# Fitting an antibody to a mixed aromatic and charged surface

How can one binder cover exposed hydrophobic side chains while satisfying the charges beside them? Burying an aromatic ring is generally favorable, but burying an unpaired charge is costly. This site, on a FlgD/Vpr Ig-like domain-containing protein from Candidatus Marinimicrobia, has both phenylalanines and basic residues. All structures and binding effects here come from computation, with nothing measured experimentally.

Target: MKIRHCCVIFNAAWSEGTDFITSINDEPDHILPIDHLVLRNYPNPFNPSTTLRYSLPEKSQVTLVIFDIRGNAIRTIKEGDLSSGWHEWLWDGRGESGQLVATGIYFARLQAGANSRVIKMVYLK

Starting antibody Fv: VH: EVQLVESGGGLVQPKGSLKLSCATSGFTFSDYSMHWVRQAPGKDLEWVARILPKKYNYATYYAASVKDRITISRDDSQSMLYLEMNSLRSEDTAMYYCVRLDDKGAGDRLEFWGQGTTLTVSS VL: EIQMTQTTSSLSASLGDRVTISCRASQDIEDELNWYQQQPDGAVKLLIYYSFLLQSGVPSRFSGSGSGTDYSLTITNLEQEDIATYFCQQTFSSPWTFGGGTKLEIK

Here is the predicted structure of the unmutated complex.
């Protein structure tokens, strides 16, 4: 799996007089509240590829898994320690065996520490 | 068949201590996050604590109302979950449920609940 | 923390009726909402997760809906066994919080 920099890490600076929390942010790219994991995918619906973008409020042990509607794990996208900030991963629509999955509803589940986030993704061939 | 059986409840004096146990069977205990949820008489359900599996280094998390007085722990070799409670207060009087988290599929959910064990703190 | 509100604390209906129980979150919880049934003896059972997905073994007369801050549990063709208290719960942000419950009584 490969983390791409082109699409996900915005410098969300904390500053006065903008849409940010105030100005303790002279160095870190992001200081996020502990409970504000973000997970999104684009495009949705997808065929056969979609990019998952996610943010981590702090360095975390991360698991990101794709499930089908029956709860079967289709693909494990990331396990391990990741830094705070934004990350992305391109899912090519293939399961662990390399087969393209069937048309249908899939879920991406991000676990980081005690927190998780789930989104619904629609695959249309 | 998944089973969760709580024990160790009873009557205790204020500032006392108690350790609750939950014996589990019918699943691979070491793969699951485990939780305690409580309900005071006539009140809402309240999440109390969780402990993650070995994959996440057994990380623990606590509700603010019980932090520093309660310790959640697990013994994967015996498939046991524990809740050790100290400095008990009258507001800790509740039914305590052992709960298994299911994190497969579309989202986290408290899928299997034990029957509960009652802790009463005399006032 | 996120507050979950069930404004109706008690609801009466007849056997065979359709009822809807509401739950409101204090902020957008992005469909990360579950519904539980608590029997009078205290036993708790998961009914619905992720707003609308039916847990295995739960009758299809239970369904969930909603998005954002507003969610509902619908029970059709009420049966005697449906006498219980129903709780919503968000899993979007720690601490995970429950609604105050809606007690369902059958006339």
């Amino acid at each position: 799996m490969k983390i791409r920099h082109c699409c996900v890490i915005f410098n969300a600076a904390w500053s006065e007089g903008t849409d940010f929390i105030t100005s303790i942010n002279d160095e870190p790219d992001h200081i996020l509240p502990i409970d504000h994991l973000v997970l999104r995918n684009y495009p949705n619906p997808f065929n056969p590829s979609t990019t998952l973008r996610y943010s981590l409020p702090e360095k975390s042990q991360v698991t990101l898994v794709i499930f089908d509607i029956r709860g079967n794990a289709i693909r494990t996208i990331k396990e391990g320690d990741l830094s705070s900030g934004w990350h992305e991963w391109l899912w090519d629509g293939r399961g662990e065996s390399g087969q393209l999955v069937a048309t249908g509803i899939y879920f991406a589940r991000l676990q980081a520490g005690a927190n998780s986030r789930v989104i619904k993704m629609v695959y249309l061939k | 068949e998944v089973q969760l059986v709580e024990s160790g409840g009873g009557l205790v004096q204020p500032k006392g201590s108690l350790k609750l146990s939950c014996a589990t069977s019918g699943f691979t205990f070491s793969d699951y996050s485990m939780h305690w949820v409580r309900q005071a008489p006539g009140k809402d359900l309240e999440w109390v604590a969780r402990i993650l599996p070995k994959k996440y280094n057994y990380a623990t998390y606590y509700a603010a109302s019980v932090k520093d007085r309660i310790t959640i722990s697990r013994d994967d070799s015996q498939s046991m979950l524990y809740l050790e409670m100290n400095s008990l207060r009258s507001e800790d009087t509740a039914m305590y449920y052992c709960v298994r988290l299911d994190d497969k599929g579309a989202g986290d959910r408290l899928e299997f609940w034990g029957q509960g064990t009652t802790l009463t703190v005399s006032s | 923390e996120i507050q979950m509100t069930q404004t109706t604390s008690s609801l009466s209906a007849s056997l065979g009726d359709r009822v809807t129980i509401s739950c409101r979150a204090s902020q957008d919880i992005e469909d990360e909402l579950n519904w539980y049934q608590q029997q009078p003896d205290g036993a708790v059972k998961l009914l619905i997760y992720y707003s609308f997905l039916l847990q295995s073994g739960v009758p299809s007369r239970f369904s969930g809906s909603g998005s954002g801050t507003d969610y509902s549990l619908t029970i059709t063709n009420l049966e005697q066994e449906d006498i219980a208290t129903y709780f919503c719960q968000q899993t979007f942000s720690s601490p995970w919080t429950f609604g105050g419950g809606t007690k369902l009584e059958i006339k």

Numbering is sequential along each chain. Antibody residues are marked VH or VL, and unmarked residues belong to the target. Each mutant is built on and compared with the incumbent, the best design so far.

## VH K104->Y

VH K104, in CDR-H3, only grazes F67 and G71. What does tyrosine do here?

Prediction: The mutant is predicted to improve binding and becomes the incumbent. VH Y104 still just brushes F67, so contacts explain little, though a neutral ring may suit this neighbor better than a charge.

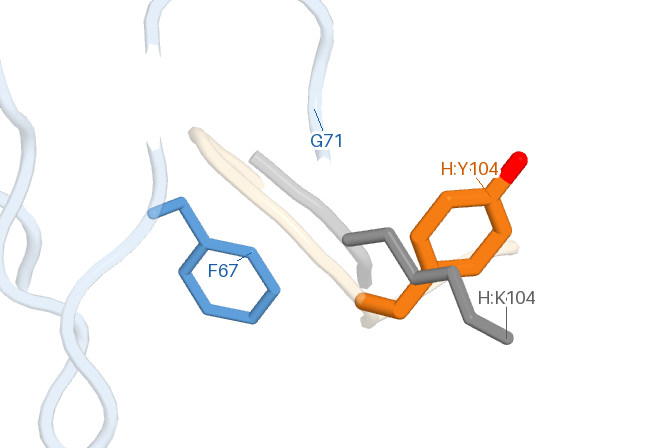
VH K104->Y beside F67 and G71, with the old side chain gray, the new one orange and target residues blue. These views use one predicted model apiece and draw its polar contacts as dashes; the text goes by what most predictions agree on, which may be fewer bonds.

## VH R50->Y, VH Y104->E, VL Y50->V

VH R50 hydrogen-bonds to the A114 backbone, and VH Y104 brushes F67. VL Y50 packs against F107 and V118 and bonds to the V118 backbone. Can all three be exchanged?

Prediction: Predicted affinity is far lower, and no reliable binding arrangement emerges. Valine lacks tyrosine's ring and hydroxyl, but any of the substitutions could be responsible.

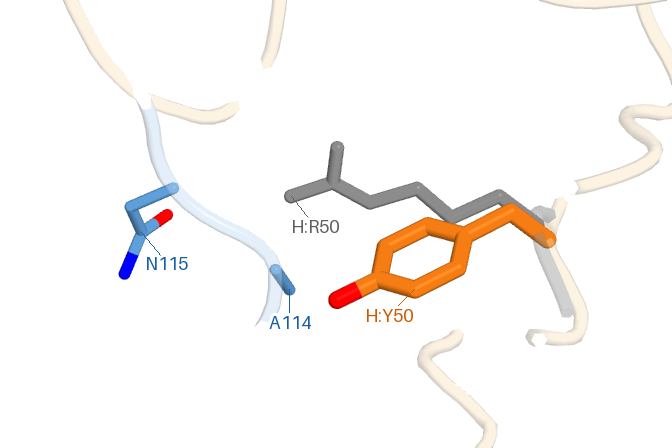
VH R50->Y near A114 and N115, overlaid on the incumbent's pose.

## VL S93->D

VL S93, in CDR-L3, has no lasting target contact. Does adding a charge matter?

Prediction: By the model, the mutant is much less likely to bind, and its placement is uncertain. The contacts offer no explanation.

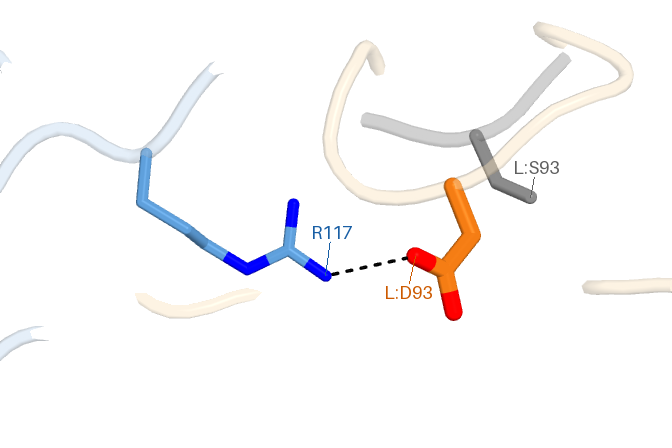
VL S93->D near R117.

## VH Y56->D, VL F52->Y

VH Y56 rests on G113, while VL F52 lies against F107 and K120. How do more polar replacements fare?

Prediction: This is a predicted loss. The antibody shifts, VH D56 hardly reaches Q61, VL Y52 only skims F107 and K120, and VH L52 stops packing on A114. Looser packing is a plausible cause, though the substitutions cannot be separated.

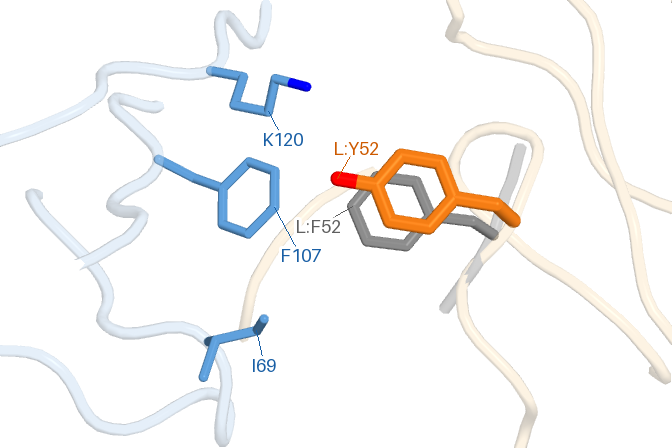
VL F52->Y beside I69, F107 and K120.

## VH R50->G, VL Y50->E, VL L53->D

VH R50 bonds to the A114 backbone, VL Y50 covers F107 and V118, and VL L53 also touches F107. What follows from a glycine and two acids?

Prediction: The combination is predicted to impair binding severely, leaving no dependable pose. Carboxylates probably make poor partners for F107, although losing the arginine may contribute.

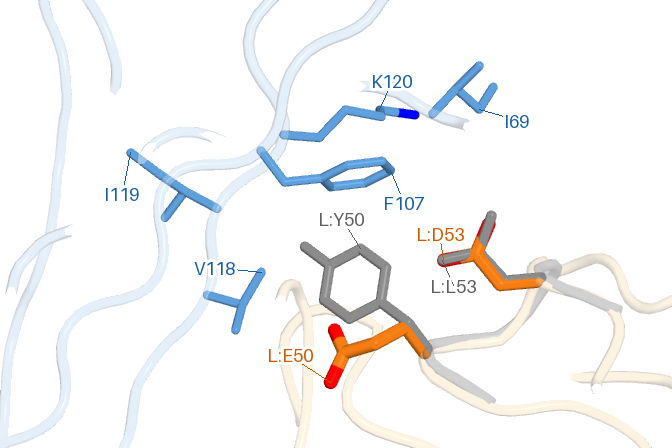
VL Y50->E and VL L53->D near I69, F107, V118, I119 and K120, overlaid on the incumbent's pose.

## VH G105->F, VH D108->K, VL S93->D

VH G105 bonds to R109 through its backbone. VH D108 forms a salt bridge with R109 and a hydrogen bond with S116, while VL S93 has no steady partner. What do a ring, a charge reversal and an acid do together?

Prediction: They are predicted to boost binding greatly, and this mutant becomes the incumbent. In a shifted pose, VH F105 packs against F67, R70, G71 and F107, and VH K108 bonds to the S116 backbone. VL D93 remains unpartnered.

VH D103 now forms a salt bridge with R109, and VH Y56 engages G113 and A114. Meanwhile, VH L52 and VH Y61 stop packing on A114, and VL E32 loses its V118 backbone bond. Covering the aromatic patch may outweigh these losses, but no mutant isolates the phenylalanine.

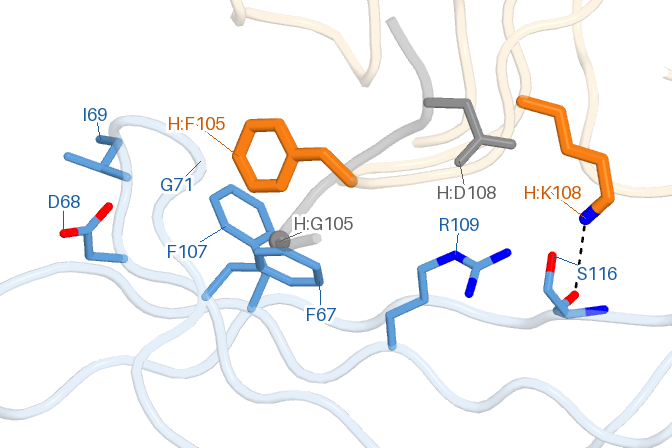
VH G105->F and VH D108->K among F67, D68, I69, G71, F107, R109 and S116.

## VH D103->Y, VL Y50->D

VH D103 holds R109 by salt bridge and backbone hydrogen bond, and also bonds to S116. VL Y50 spans F107, V118 and K120, bonding to the K120 backbone. Can acid and ring trade places?

Prediction: A large predicted loss follows, without a trustworthy pose. Both positions seem mismatched: one loses the charge that pairs with R109, and the other brings charge to a hydrophobic patch.

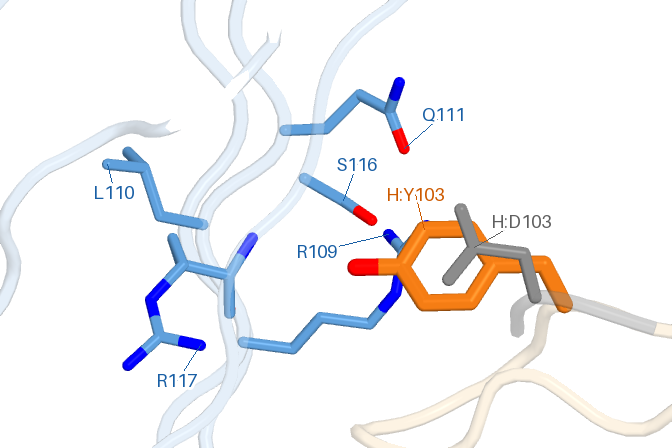
VH D103->Y near R109, L110, Q111, S116 and R117, overlaid on the incumbent's pose.

## VH D103->E, VH G107->L, VL Y50->T

VH D103 engages R109 and S116, VH G107 grazes V118, and VL Y50 covers F107, V118 and K120. What if the acid lengthens, the glycine grows and the tyrosine shrinks?

Prediction: Predicted affinity is much lower, and the model cannot place the antibody with confidence. Keeping the charge does not rescue this combination. Altered reach, crowding or the missing ring could each be to blame.

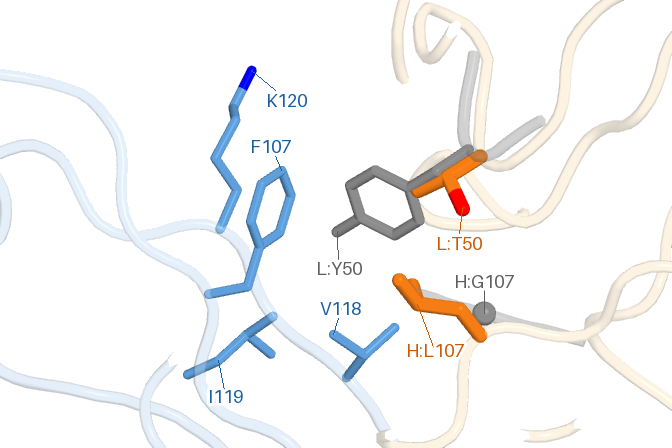
VL Y50->T and VH G107->L near F107, V118, I119 and K120, overlaid on the incumbent's pose.

## VH G107->S, VL L53->E

VH G107 sits lightly against V118, and VL L53 packs on F107. Are polar side chains accepted?

Prediction: The pair is predicted to diminish binding sharply, with no settled pose. Glutamate may suit F107 poorly, or the loop may need glycine's flexibility.

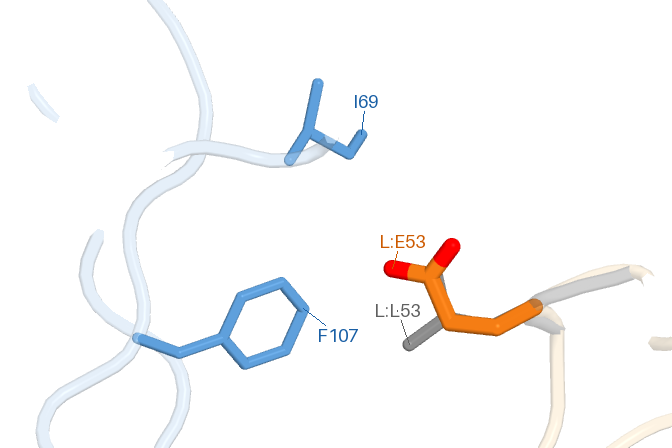
VL L53->E near I69 and F107, overlaid on the incumbent's pose.

## VL L53->W

VL L53 contacts F107. What does a larger hydrophobic side chain do?

Prediction: The mutant is far less likely to bind, by the model. VL W53 reaches I69 and F107, and in the shifted pose VH F105 and VL Y50 gain hydrogen bonds to R109 and V118, respectively. However, VH F105 stops packing on R70 and F107, and VH A106 leaves F107. The bulk apparently displaces CDR-H3.

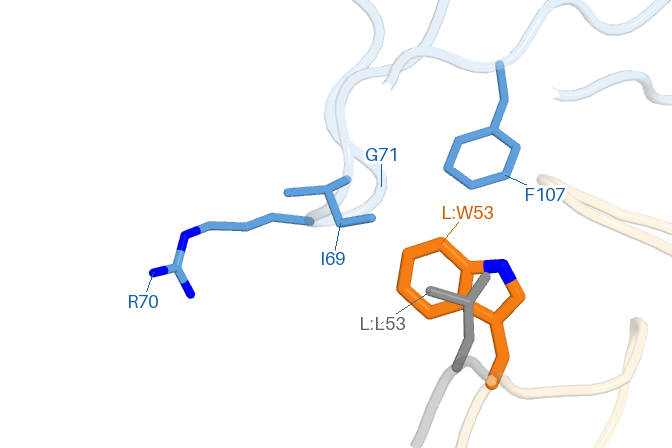
VL L53->W beside I69, R70, G71 and F107.

## VH L110->F, VL D93->S

Neither VH L110 nor VL D93 steadily touches the target. What happens when one becomes aromatic and the other returns to serine?

Prediction: Predicted affinity is about unchanged, so the incumbent stays. The pose shifts, but neither new residue finds a steady partner.

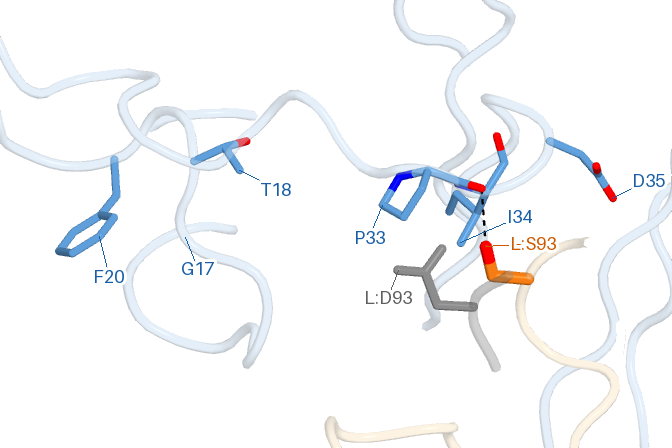
VL D93->S with G17, T18, F20, P33, I34 and D35.

## VH L110->F

VH L110 has no regular target contact. What does phenylalanine do alone?

Prediction: Again there is no clear predicted gain or loss, and the incumbent stands. The pose moves without VH F110 engaging the target. Comparison with the previous mutant suggests that VL D93 is dispensable, so the earlier gain probably comes from VH F105, VH K108 or both.

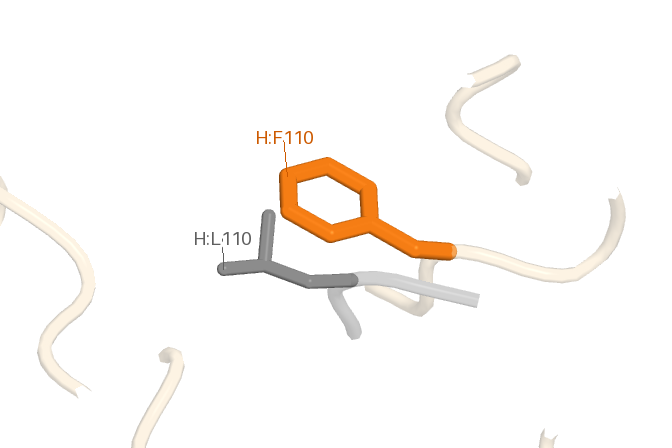
VH L110->F, with no target residue close enough to draw.

## VH L52->A, VH G107->T, VL S94->A

VH L52, VH G107 and VL S94 lightly touch A114, V118 and D35, respectively. How freely can such positions vary?

Prediction: These substitutions are predicted to impair binding greatly. VH A52 and VH T107 have no steady contacts, while VL A94 still grazes D35. As the antibody shifts, VH Y56 loses its hydrogen bond to G113, and VH D103 and VH K108 lose theirs to S116. Branched threonine may distort CDR-H3, though its effect is not isolated.

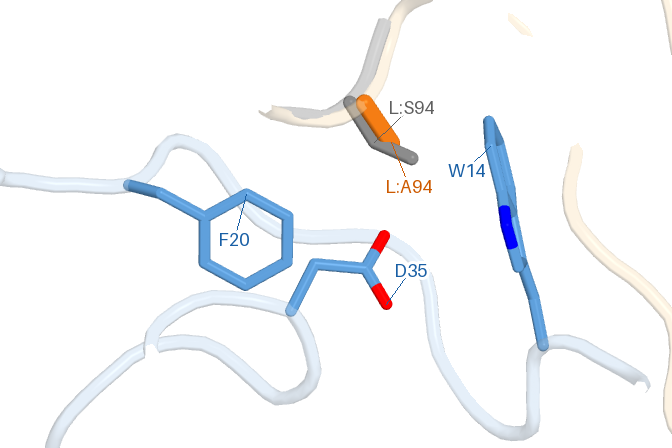
VL S94->A near W14, F20 and D35, with the earlier binder overlaid on the new pose.

## VH Y56->W

VH Y56 packs on G113 and A114 and bonds to the G113 backbone. How does tryptophan compare?

Prediction: Predicted affinity is much the same, and the incumbent is retained. In a shifted pose, VH W56 keeps the packing without the hydrogen bond, suggesting that a flat aromatic face matters more than the hydroxyl.

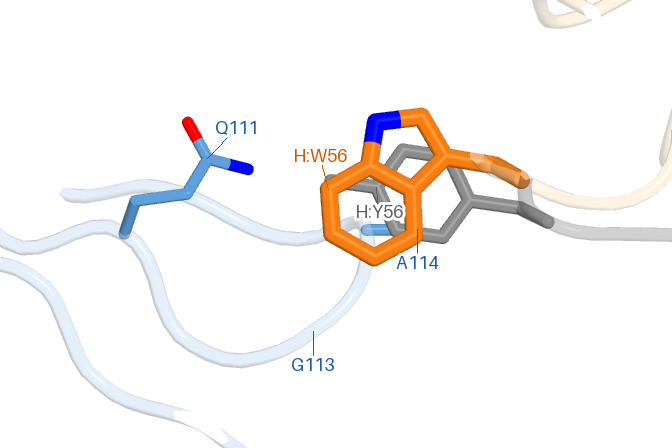
VH Y56->W beside Q111, G113 and A114.

## VH A106->I

VH A106 rests against F107. What does extra hydrophobic volume bring?

Prediction: Isoleucine is predicted to diminish binding. It still contacts F107, but the pose shifts: VH F105 no longer packs on R70 or F107, nor VL L53 on F107. A new VL D93 salt bridge to R117 and a VL S94 backbone bond to D35 evidently do not offset the likely crowding.

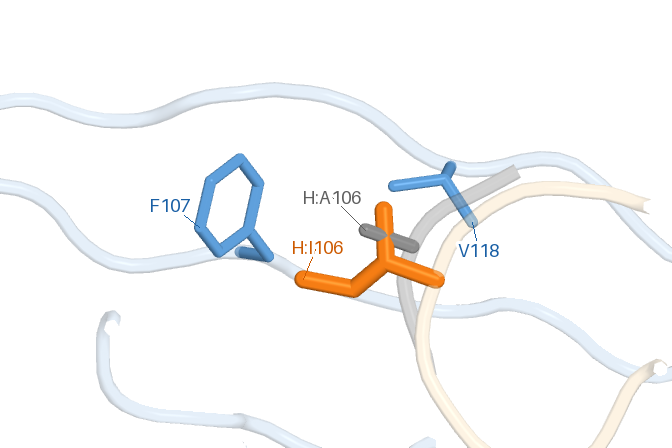
VH A106->I beside F107 and V118.

## VH D102->N, VL T91->S

Neither VH D102 nor VL T91 keeps contact with the target. Does neutralizing one and trimming the other have an effect?

Prediction: The result is a predicted gain, and this mutant becomes the incumbent. Neither new residue steadily contacts the target, but VH Y56 gains a hydrogen bond to Q111. The benefit may be indirect, through loop shape, and could come from either substitution.

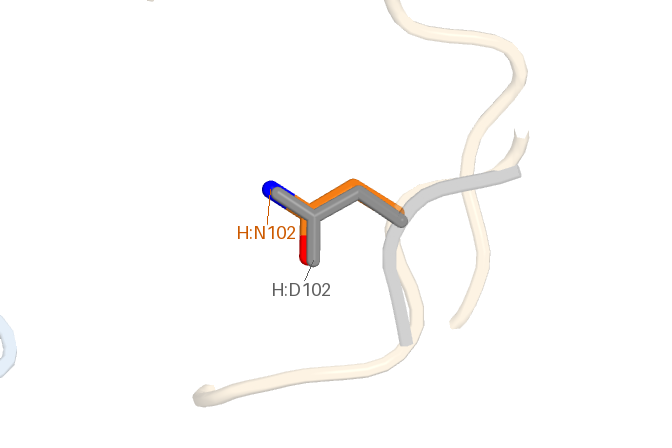
VH D102->N, with no target residue close enough to draw.

## The resulting design

The overall best carries VH D102->N, VH K104->Y, VH G105->F, VH D108->K, VL T91->S and VL S93->D. Its interface is modelled with confidence, and its predicted affinity is far higher than the starting design's.

Sequence: VH: EVQLVESGGGLVQPKGSLKLSCATSGFTFSDYSMHWVRQAPGKDLEWVARILPKKYNYATYYAASVKDRITISRDDSQSMLYLEMNSLRSEDTAMYYCVRLNDYFAGKRLEFWGQGTTLTVSS VL: EIQMTQTTSSLSASLGDRVTISCRASQDIEDELNWYQQQPDGAVKLLIYYSFLLQSGVPSRFSGSGSGTDYSLTITNLEQEDIATYFCQQSFDSPWTFGGGTKLEIK

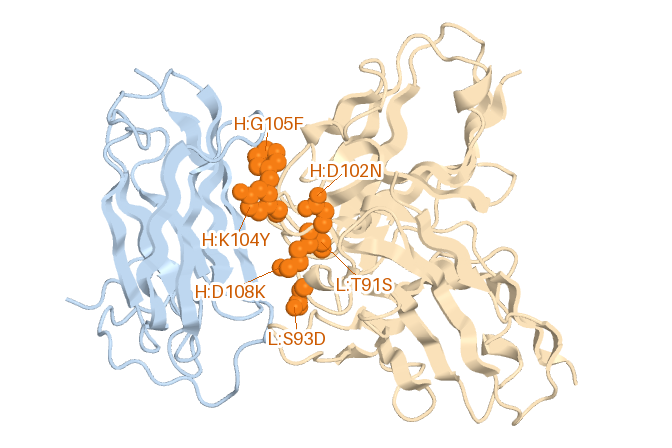
The whole final complex, with the target pale blue, the binder pale orange and side chains that differ from the start as orange spheres.

## What this target wants

The predictions favor closely fitted hydrophobic cover. Aromatic VH Y104 and VH F105 meet F67, while VH F105, VH A106, VL Y50, VL F52 and VL L53 surround F107. Either tyrosine or tryptophan serves at VH 56, against G113 and A114, and aromatic VL F92 lies on H36 and R117.

Around this core, the model favors complementary charges: VH D103 with R109, VL E30 with R40 and R117, VL E32 with R117, VL D31 with K120, and VH R50 with D35. VH K108 supplies hydrogen bonding to S116.

The clearest thing to avoid is extra bulk beside F107, since enlarging VL L53 or VH A106 alone lowers predicted affinity. Mutants that put acids on that patch, or replace VH R50, VH D103, VH G107 or VL Y50, also fare badly, though always with other substitutions present. The predictions thus favor preserving both the shared packing on F107 and the charge pairs around it.